# Shaping a minibinder for a DUF2507 domain-containing protein

The binder covers a mostly helical patch on the DUF2507 domain-containing protein of Bacillus thermotolerans. Aromatic and aliphatic side chains offer nonpolar packing there, while lysines and glutamates offer salt bridges.

Target sequence: MIVTNQLEHQTKEEKSLMVPIFGYELIRDTLLTDILGKETSFILYWAGKSLARKFPCSTDEDLCSFFEEAGWGALRLLKEDKREKVFELTGPLIKRRLSIKENSAFTLESGFLAEQLTTQSHKEAEAVVETAKRAEDTVTITVKWT

Starting minibinder, 82 residues: NEIEQLKALIAELKKQREAVRSGKDVDTEKLKSHVAGAEDKEMKQLRILVFALDIMSRRDLEKGLTYTIGRAEESLAEVEAQ

Modelled complex:
């Protein structure tokens, strides 16, 4: 086995590392909820905004890439007009999260999107989960500018 | 006691909200002092909300303080009804 250019190879491998989804869920859905209690959905919305400020996304493609790398699901822009953007979340992770009713809030993702669009547009935006369709394994998040 | 602690926290939260409305920063260390050593379930939840203010942007602080005041007032009402 040949050891070459370890810096770039290590960086690439670190970005593509995989963990069992159960380990991810233990931290995000069980432990975090236990610590935050009944305020979890409220706090996660603002935590999502805080993450967005640390990880700015300039384009919709950047948003989609971040969601994939963060394990937040496959993000797609459904429609956009002067007052709102409507996003769709899908994929195996979303299906799994929707199978547990307690995990259906998606306020972390919503807050992230709201803050990203606020920063991109320089106009305050807020987000809401419009639907979470377990039968279709789909979540719709609407971000509206005020 | 618990009632006095809740009332003091609510008063400080409202004072901090007025400071934000006038363009000043929240003094989160002062707010944290009102929830330090919280032992009961309701005060522990309020402590979590107070600590969460640190991650909020300045433009969202009034919303966060308003929510926390509401939760604290609900807790006070529950304790006073006992």
């Amino acid at each position: 086995m040949i050891v070459t250019n370890q810096l770039e190879h290590q960086t690439k491998e670190e970005k593509s590392l995989m963990v069992p989804i159960f380990g991810y869920e233990l931290i995000r859905d069980t432990l975090l909820t236990d610590i935050l209690g009944k305020e979890t959905s409220f706090i996660l919305y603002w935590a999502g905004k805080s993450l967005a400020r640390k990880f700015p996304c300039s384009t919709d493609e950047d948003l989609c890439s971040f969601f994939e790398e963060a394990g937040w699901g496959a993000l797609r822009l459904l429609k956009e007009d002067k007052r709102e953007k409507v996003f769709e979340l899908t994929g195996p992770l979303i299906k799994r999260r929707l199978s547990i009713k307690e995990n259906s809030a998606f306020t972390l993702e919503s807050g992230f999107l709201a803050e990203q669009l606020t920063t991109q547009s320089h106009k305050e935006a807020e987000a809401v989960v419009e639907t979470a369709k377990r039968a279709e394994d789909t979540v719709t998040i609407t971000v509206k500018w005020t | 006691n618990e009632i006095e602690q809740l009332k003091a926290l609510i008063a400080e939260l409202k004072k901090q909200r007025e400071a934000v409305r006038s363009g000043k920063d929240v003094d989160t260390e002062k707010l944290k002092s009102h929830v330090a050593g919280a032992e009961d379930k309701e005060m522990k939840q309020l402590r979590i909300l107070v600590f969460a203010l640190d991650i909020m942007s300045r433009r969202d602080l009034e919303k966060g303080l308003t929510y926390t005041i509401g939760r604290a007032e609900e807790s006070l009402a529950e304790v006073e009804a006992q």

The binder's helix 3 lies against target L36, F42, I43 and A47. Its helix 4 touches target F42 and W46 and pairs with charged residues, including E39, K49 and E115.

All structures and changes in binding here are computed, not measured. Each round alters the template, meaning the best design so far.

## Round 1: L49K+M56F

Would you keep L49K+M56F or drop it?

Result: Drop it; predicted binding suffers badly.

In the template, helix 3's L49 rests against target E39, F42 and I43, and loop residue M56 touches target W46. The variant cannot be placed reliably, so its contacts are unknown. Burying lysine's charge is a plausible cause, though the two changes are not separated.

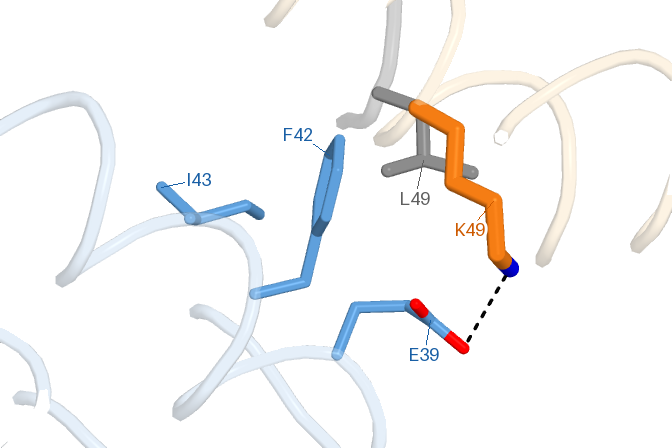
L49K, with the old side chain in gray, the new one in orange, and target E39, F42 and I43 in blue. Each close-up shows one of several predicted models, with close polar atoms joined by dashes; a bond that most other predictions lack is treated as absent in the text.

## Round 2: I48F+L49Q

Would I48F+L49Q bind better or worse than the template?

Result: Far worse, by prediction.

Binder I48 normally meets target L36, but again no dependable pose emerges. Phenylalanine may crowd that spot, or polar glutamine may be a poor substitute for leucine against target F42 and I43.

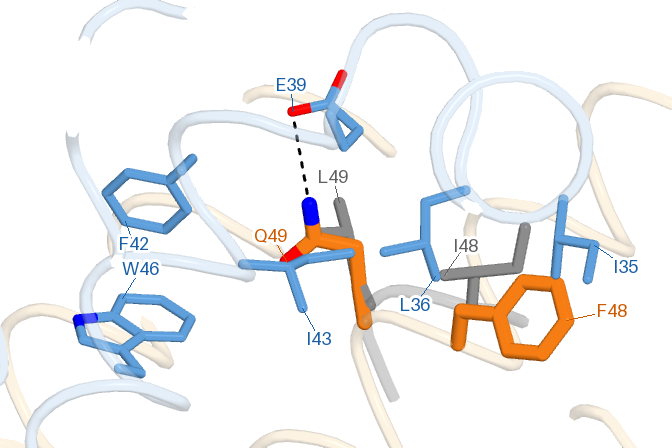
I48F+L49Q with target I35, L36, E39, F42, I43 and W46.

## Round 3: I55A

How would you sum up the effect of I55A?

Result: Predicted binding is essentially unaltered, and the template stays.

I55, in helix 3, touches target A47 and makes a backbone hydrogen bond to target R53. Alanine touches target W46 instead. Binder M56 gains target F42, A52 loses target I43, and D60 is no longer near two target glutamates. These gains and losses may cancel.

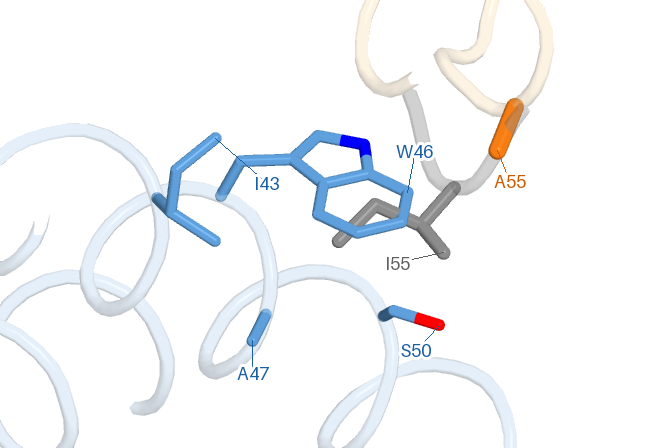
I55A with target I43, W46, A47 and S50.

## Round 4: A52S

Consider A52S. Does it raise, lower or preserve binding?

Result: It raises predicted binding and enters the template.

Serine adds a hydroxyl to this small helix 3 residue and still sits against target I43, while binder M56 picks up target F42. A subtle adjustment in packing may be responsible; no new hydrogen bond appears to explain the gain.

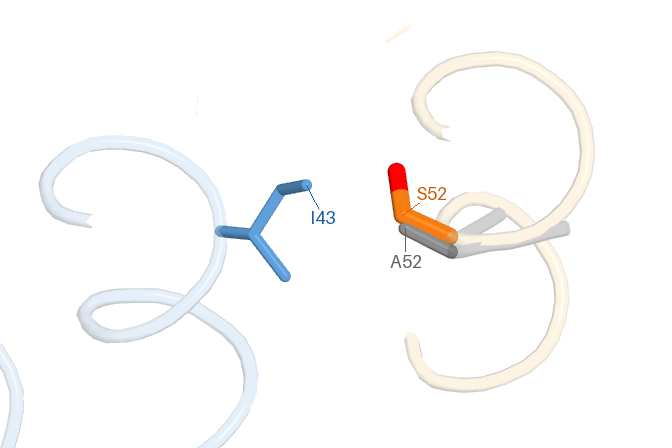
A52S beside target I43.

## Round 5: G37E+F51K

Is G37E+F51K neutral as far as binding goes?

Result: Yes, it is modelled as about neutral, and is not retained.

Binder positions 37, in a loop, and 51, in helix 3, make no lasting target contact before or after. That probably explains why both tolerate a charge.

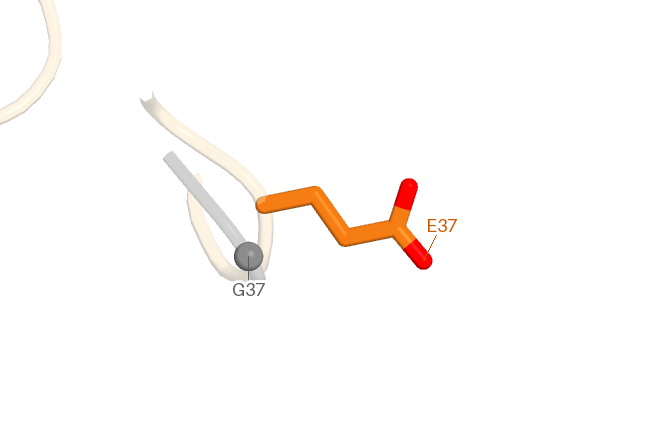
G37E, with no target residue close enough to draw.

## Round 6: Q45N+Y67I

Should you expect Q45N+Y67I to boost binding?

Result: No, expect a steep decline.

Q45, in helix 3, hydrogen-bonds to the backbone of target K38. The shorter asparagine still touches that lysine but loses the bond. In helix 4, isoleucine keeps Y67's contact with target F42 but gives up both packing and a hydrogen bond with target E39. Binder R59 also nears the like-charged target R53. The lost hydrogen bonds may matter, but neither change can be blamed alone.

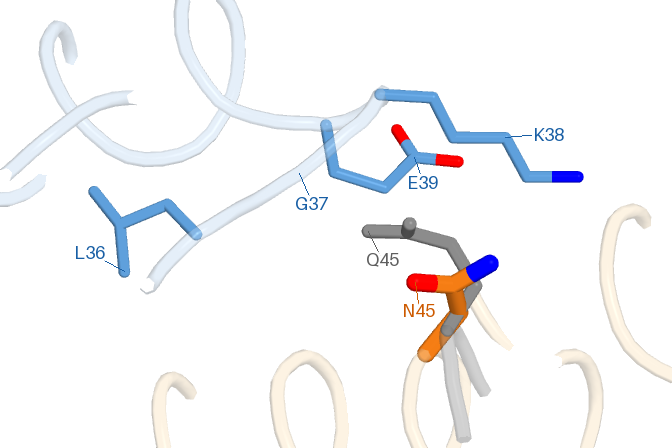
Q45N with target L36, G37, K38 and E39.

## Round 7: L49S+I55V

Would you keep L49S+I55V or drop it?

Result: Drop it; computed binding falls sharply.

Serine 49 reaches only target E39, leaving F42 and I43. Valine 55 retains target W46 but loses A47 and the backbone bond to R53. Since position 55 tolerated alanine earlier, the lost nonpolar packing at 49 is the likelier cause.

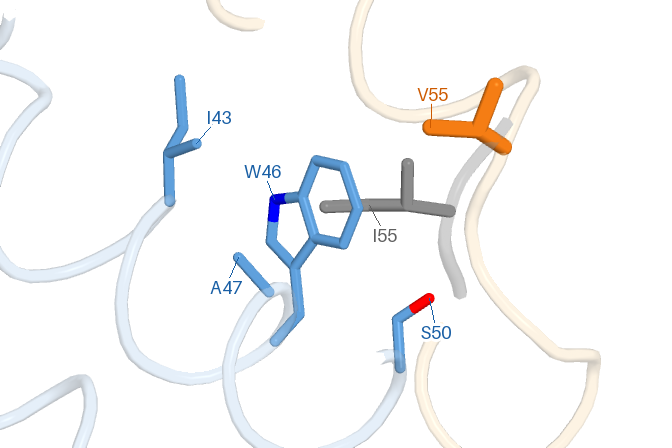
I55V with target I43, W46, A47 and S50.

## Round 8: Q45R+I55L

Would Q45R+I55L bind better or worse than the template?

Result: Better, as modelled, and both changes carry forward.

Arginine 45 trades the hydrogen bond to target K38 for a salt bridge with target E39, which binder R71 gives up. It also sits near K38's positive charge. Leucine 55 keeps isoleucine's contacts and adds target S50. The new charge pairing, the broader packing or both could account for the gain.

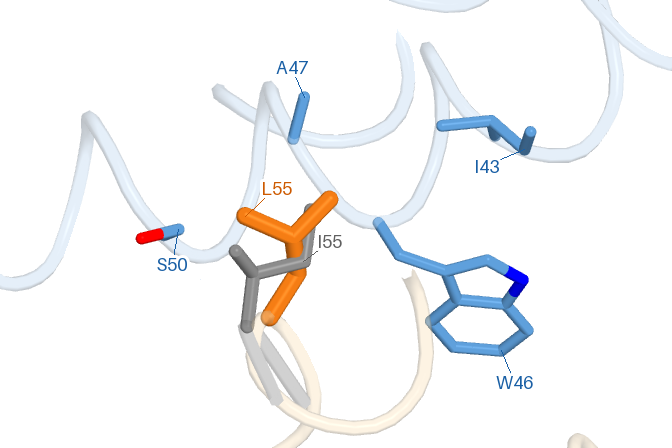
I55L with target I43, W46, A47 and S50.

## Round 9: E42P+M56F

How would you summarise the consequence of E42P+M56F?

Result: Enhanced predicted binding; this becomes the template.

Binder position 42, in helix 3, has no stable target contact in either design. Phenylalanine 56 meets target F42 and W46, just as methionine does. Its ring may fit these aromatics better, or proline may restrain the binder's backbone; the contacts do not decide. M56F's presence here does point to L49K as the trouble in round 1.

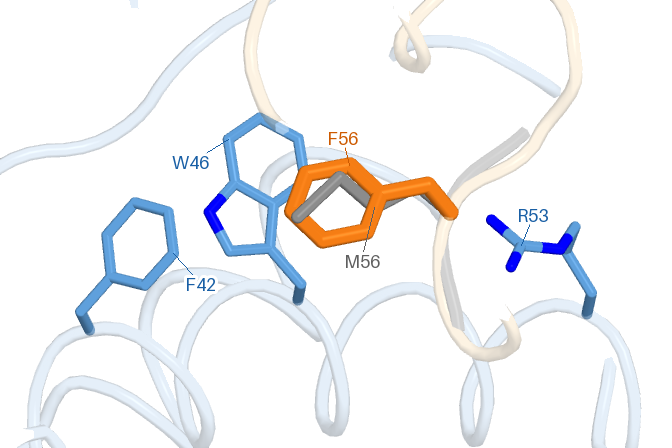
M56F with target F42, W46 and R53.

## Round 10: S22A

Does S22A raise, lower or preserve binding?

Result: It preserves predicted binding, so the template stands.

Neither side chain at this helix 1 position engages the target, so the hydroxyl seems dispensable.

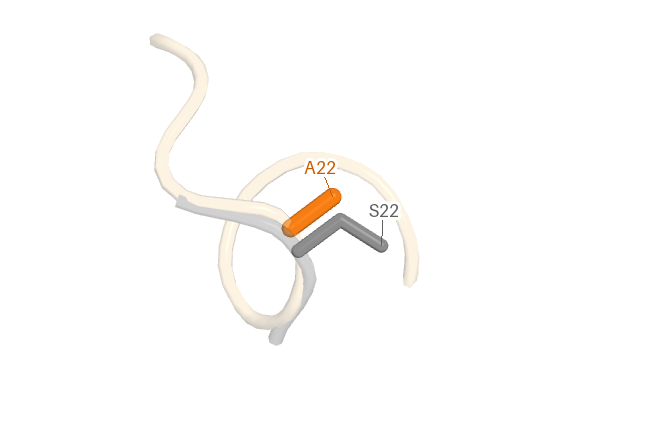
S22A, with no target residue near enough to show.

## Round 11: R58D+V79A

Is R58D+V79A a neutral change?

Result: Yes, roughly neutral in the prediction, and not carried forward.

Both positions lie in helix 4, without persistent target contacts before or after. Binder L55 loses target S50, which suggests that this contact alone is not decisive.

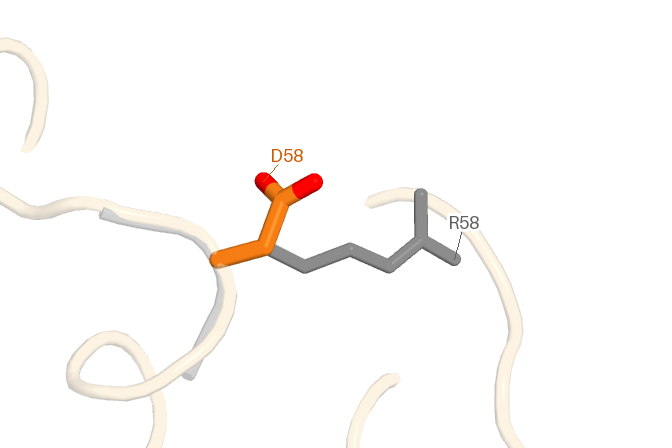
R58D, with no target residue within drawing range.

## Round 12: L49Y+L55F

Should you expect a boost from L49Y+L55F?

Result: No, expect much weaker binding.

Tyrosine 49 hydrogen-bonds to target E39 but loses target I43, which phenylalanine 55 now touches. Although other contacts form, binder F56 loses target F42, D60 its salt bridge to target K49, and Y67 its hydrogen bond to target E39. The bulkier rings may displace neighbours that were already well seated.

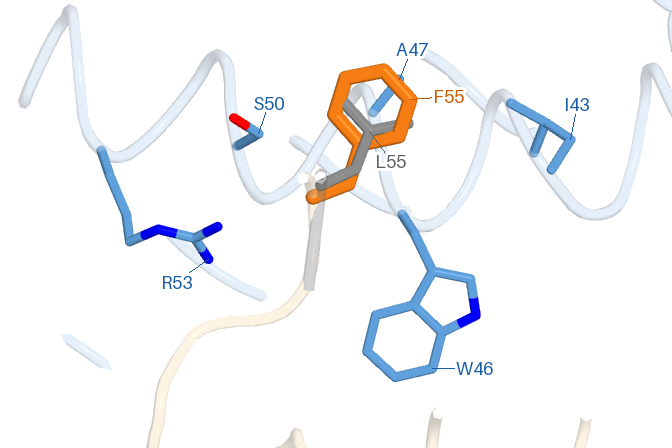
L55F with target I43, W46, A47, S50 and R53.

## Round 13: K7R+S22A

Would you keep K7R+S22A or drop it?

Result: Either way; computed binding hardly shifts, and the template is unchanged.

These mild helix 1 substitutions preserve charge, and neither position holds a contact with the target in either design.

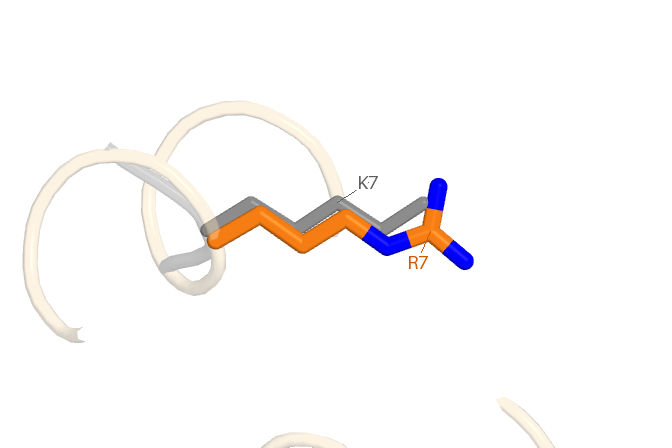
K7R, with no target residue close enough to draw.

## Round 14: I48L+Y67F

Would I48L+Y67F bind better or worse than the template?

Result: Worse, by prediction.

Leucine 48 still meets target L36, but binder L49 loses target I43. Phenylalanine 67 keeps target F42 but, lacking a hydroxyl, cannot hydrogen-bond to target E39, which pairs with binder R71 again. As in round 6, the tyrosine's bond may matter, although altered helix 3 packing could contribute.

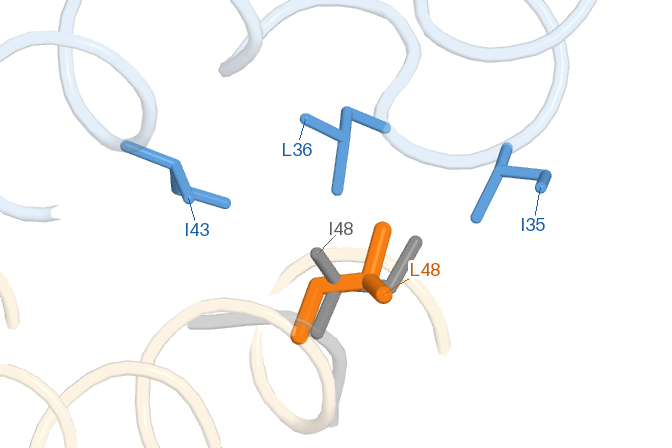
I48L with target I35, L36 and I43.

## Round 15: R45W

In brief, what does R45W do to binding?

Result: It reduces predicted binding.

Tryptophan lies against target L36, G37 and K38 but forfeits arginine's salt bridge to target E39. Binder R71 takes over that pairing, and L55 loses target S50. A positive side chain seems more useful at 45 than a large aromatic surface.

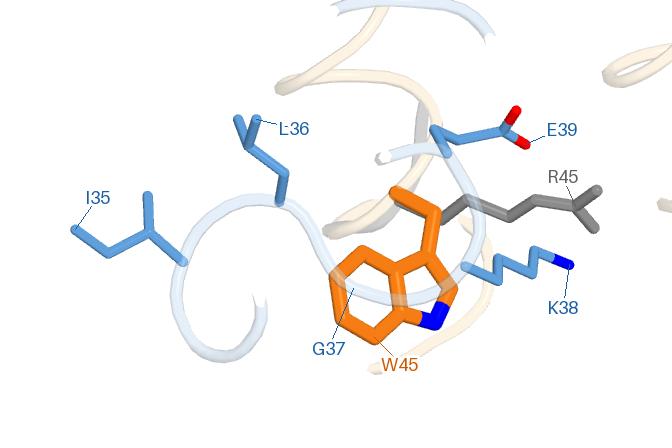
R45W with target I35, L36, G37, K38 and E39.

## Round 16: L55E

Consider L55E. Does it raise, lower or preserve binding?

Result: It lowers modelled binding greatly.

The backbone hydrogen bond to target R53 survives, but packing against target W46, A47 and S50 disappears. Because alanine was tolerated here, the cost probably comes from placing a charge beside a largely nonpolar surface, beyond any loss of packing.

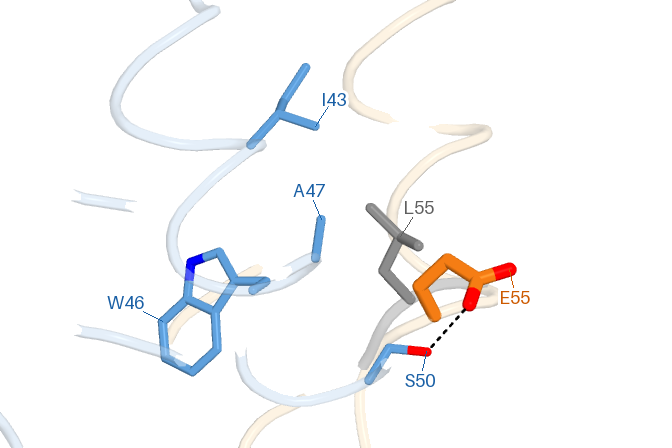
L55E with target I43, W46, A47 and S50.

## What this target wants

The best design is the template from round 9, carrying E42P+Q45R+A52S+I55L+M56F. Its predicted binding is far better than the starting design's, and its interface is modelled with confidence.

Final sequence: NEIEQLKALIAELKKQREAVRSGKDVDTEKLKSHVAGAEDKPMKRLRILVFSLDLFSRRDLEKGLTYTIGRAEESLAEVEAQ

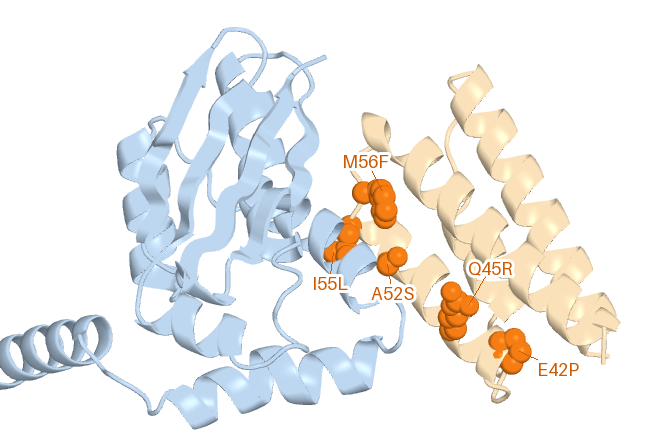
The whole final complex, with the target in pale blue, the binder in pale orange and side chains that differ from the start as orange spheres.

The predictions favor a nonpolar centre on the binder: I48 against target L36, L49 against F42 and I43, L55 against W46 and A47, and F56 against F42 and W46. Beside target I43, they prefer serine to alanine at binder position 52, the only gain traced to a single change.

Around that centre, they favor designs that engage target E39 through binder R45's charge and Y67's hydroxyl. Binder R59, D60 and K63 form salt bridges with target E115, K49 and E126 respectively, though none was varied.

The predictions argue against glutamate at 55 and tryptophan at 45. They also favor leaving L49 and Y67 alone: every replacement accompanied a decline, always a large one at 49, although each came with a second change. Rounds confined to positions away from the interface make little predicted difference.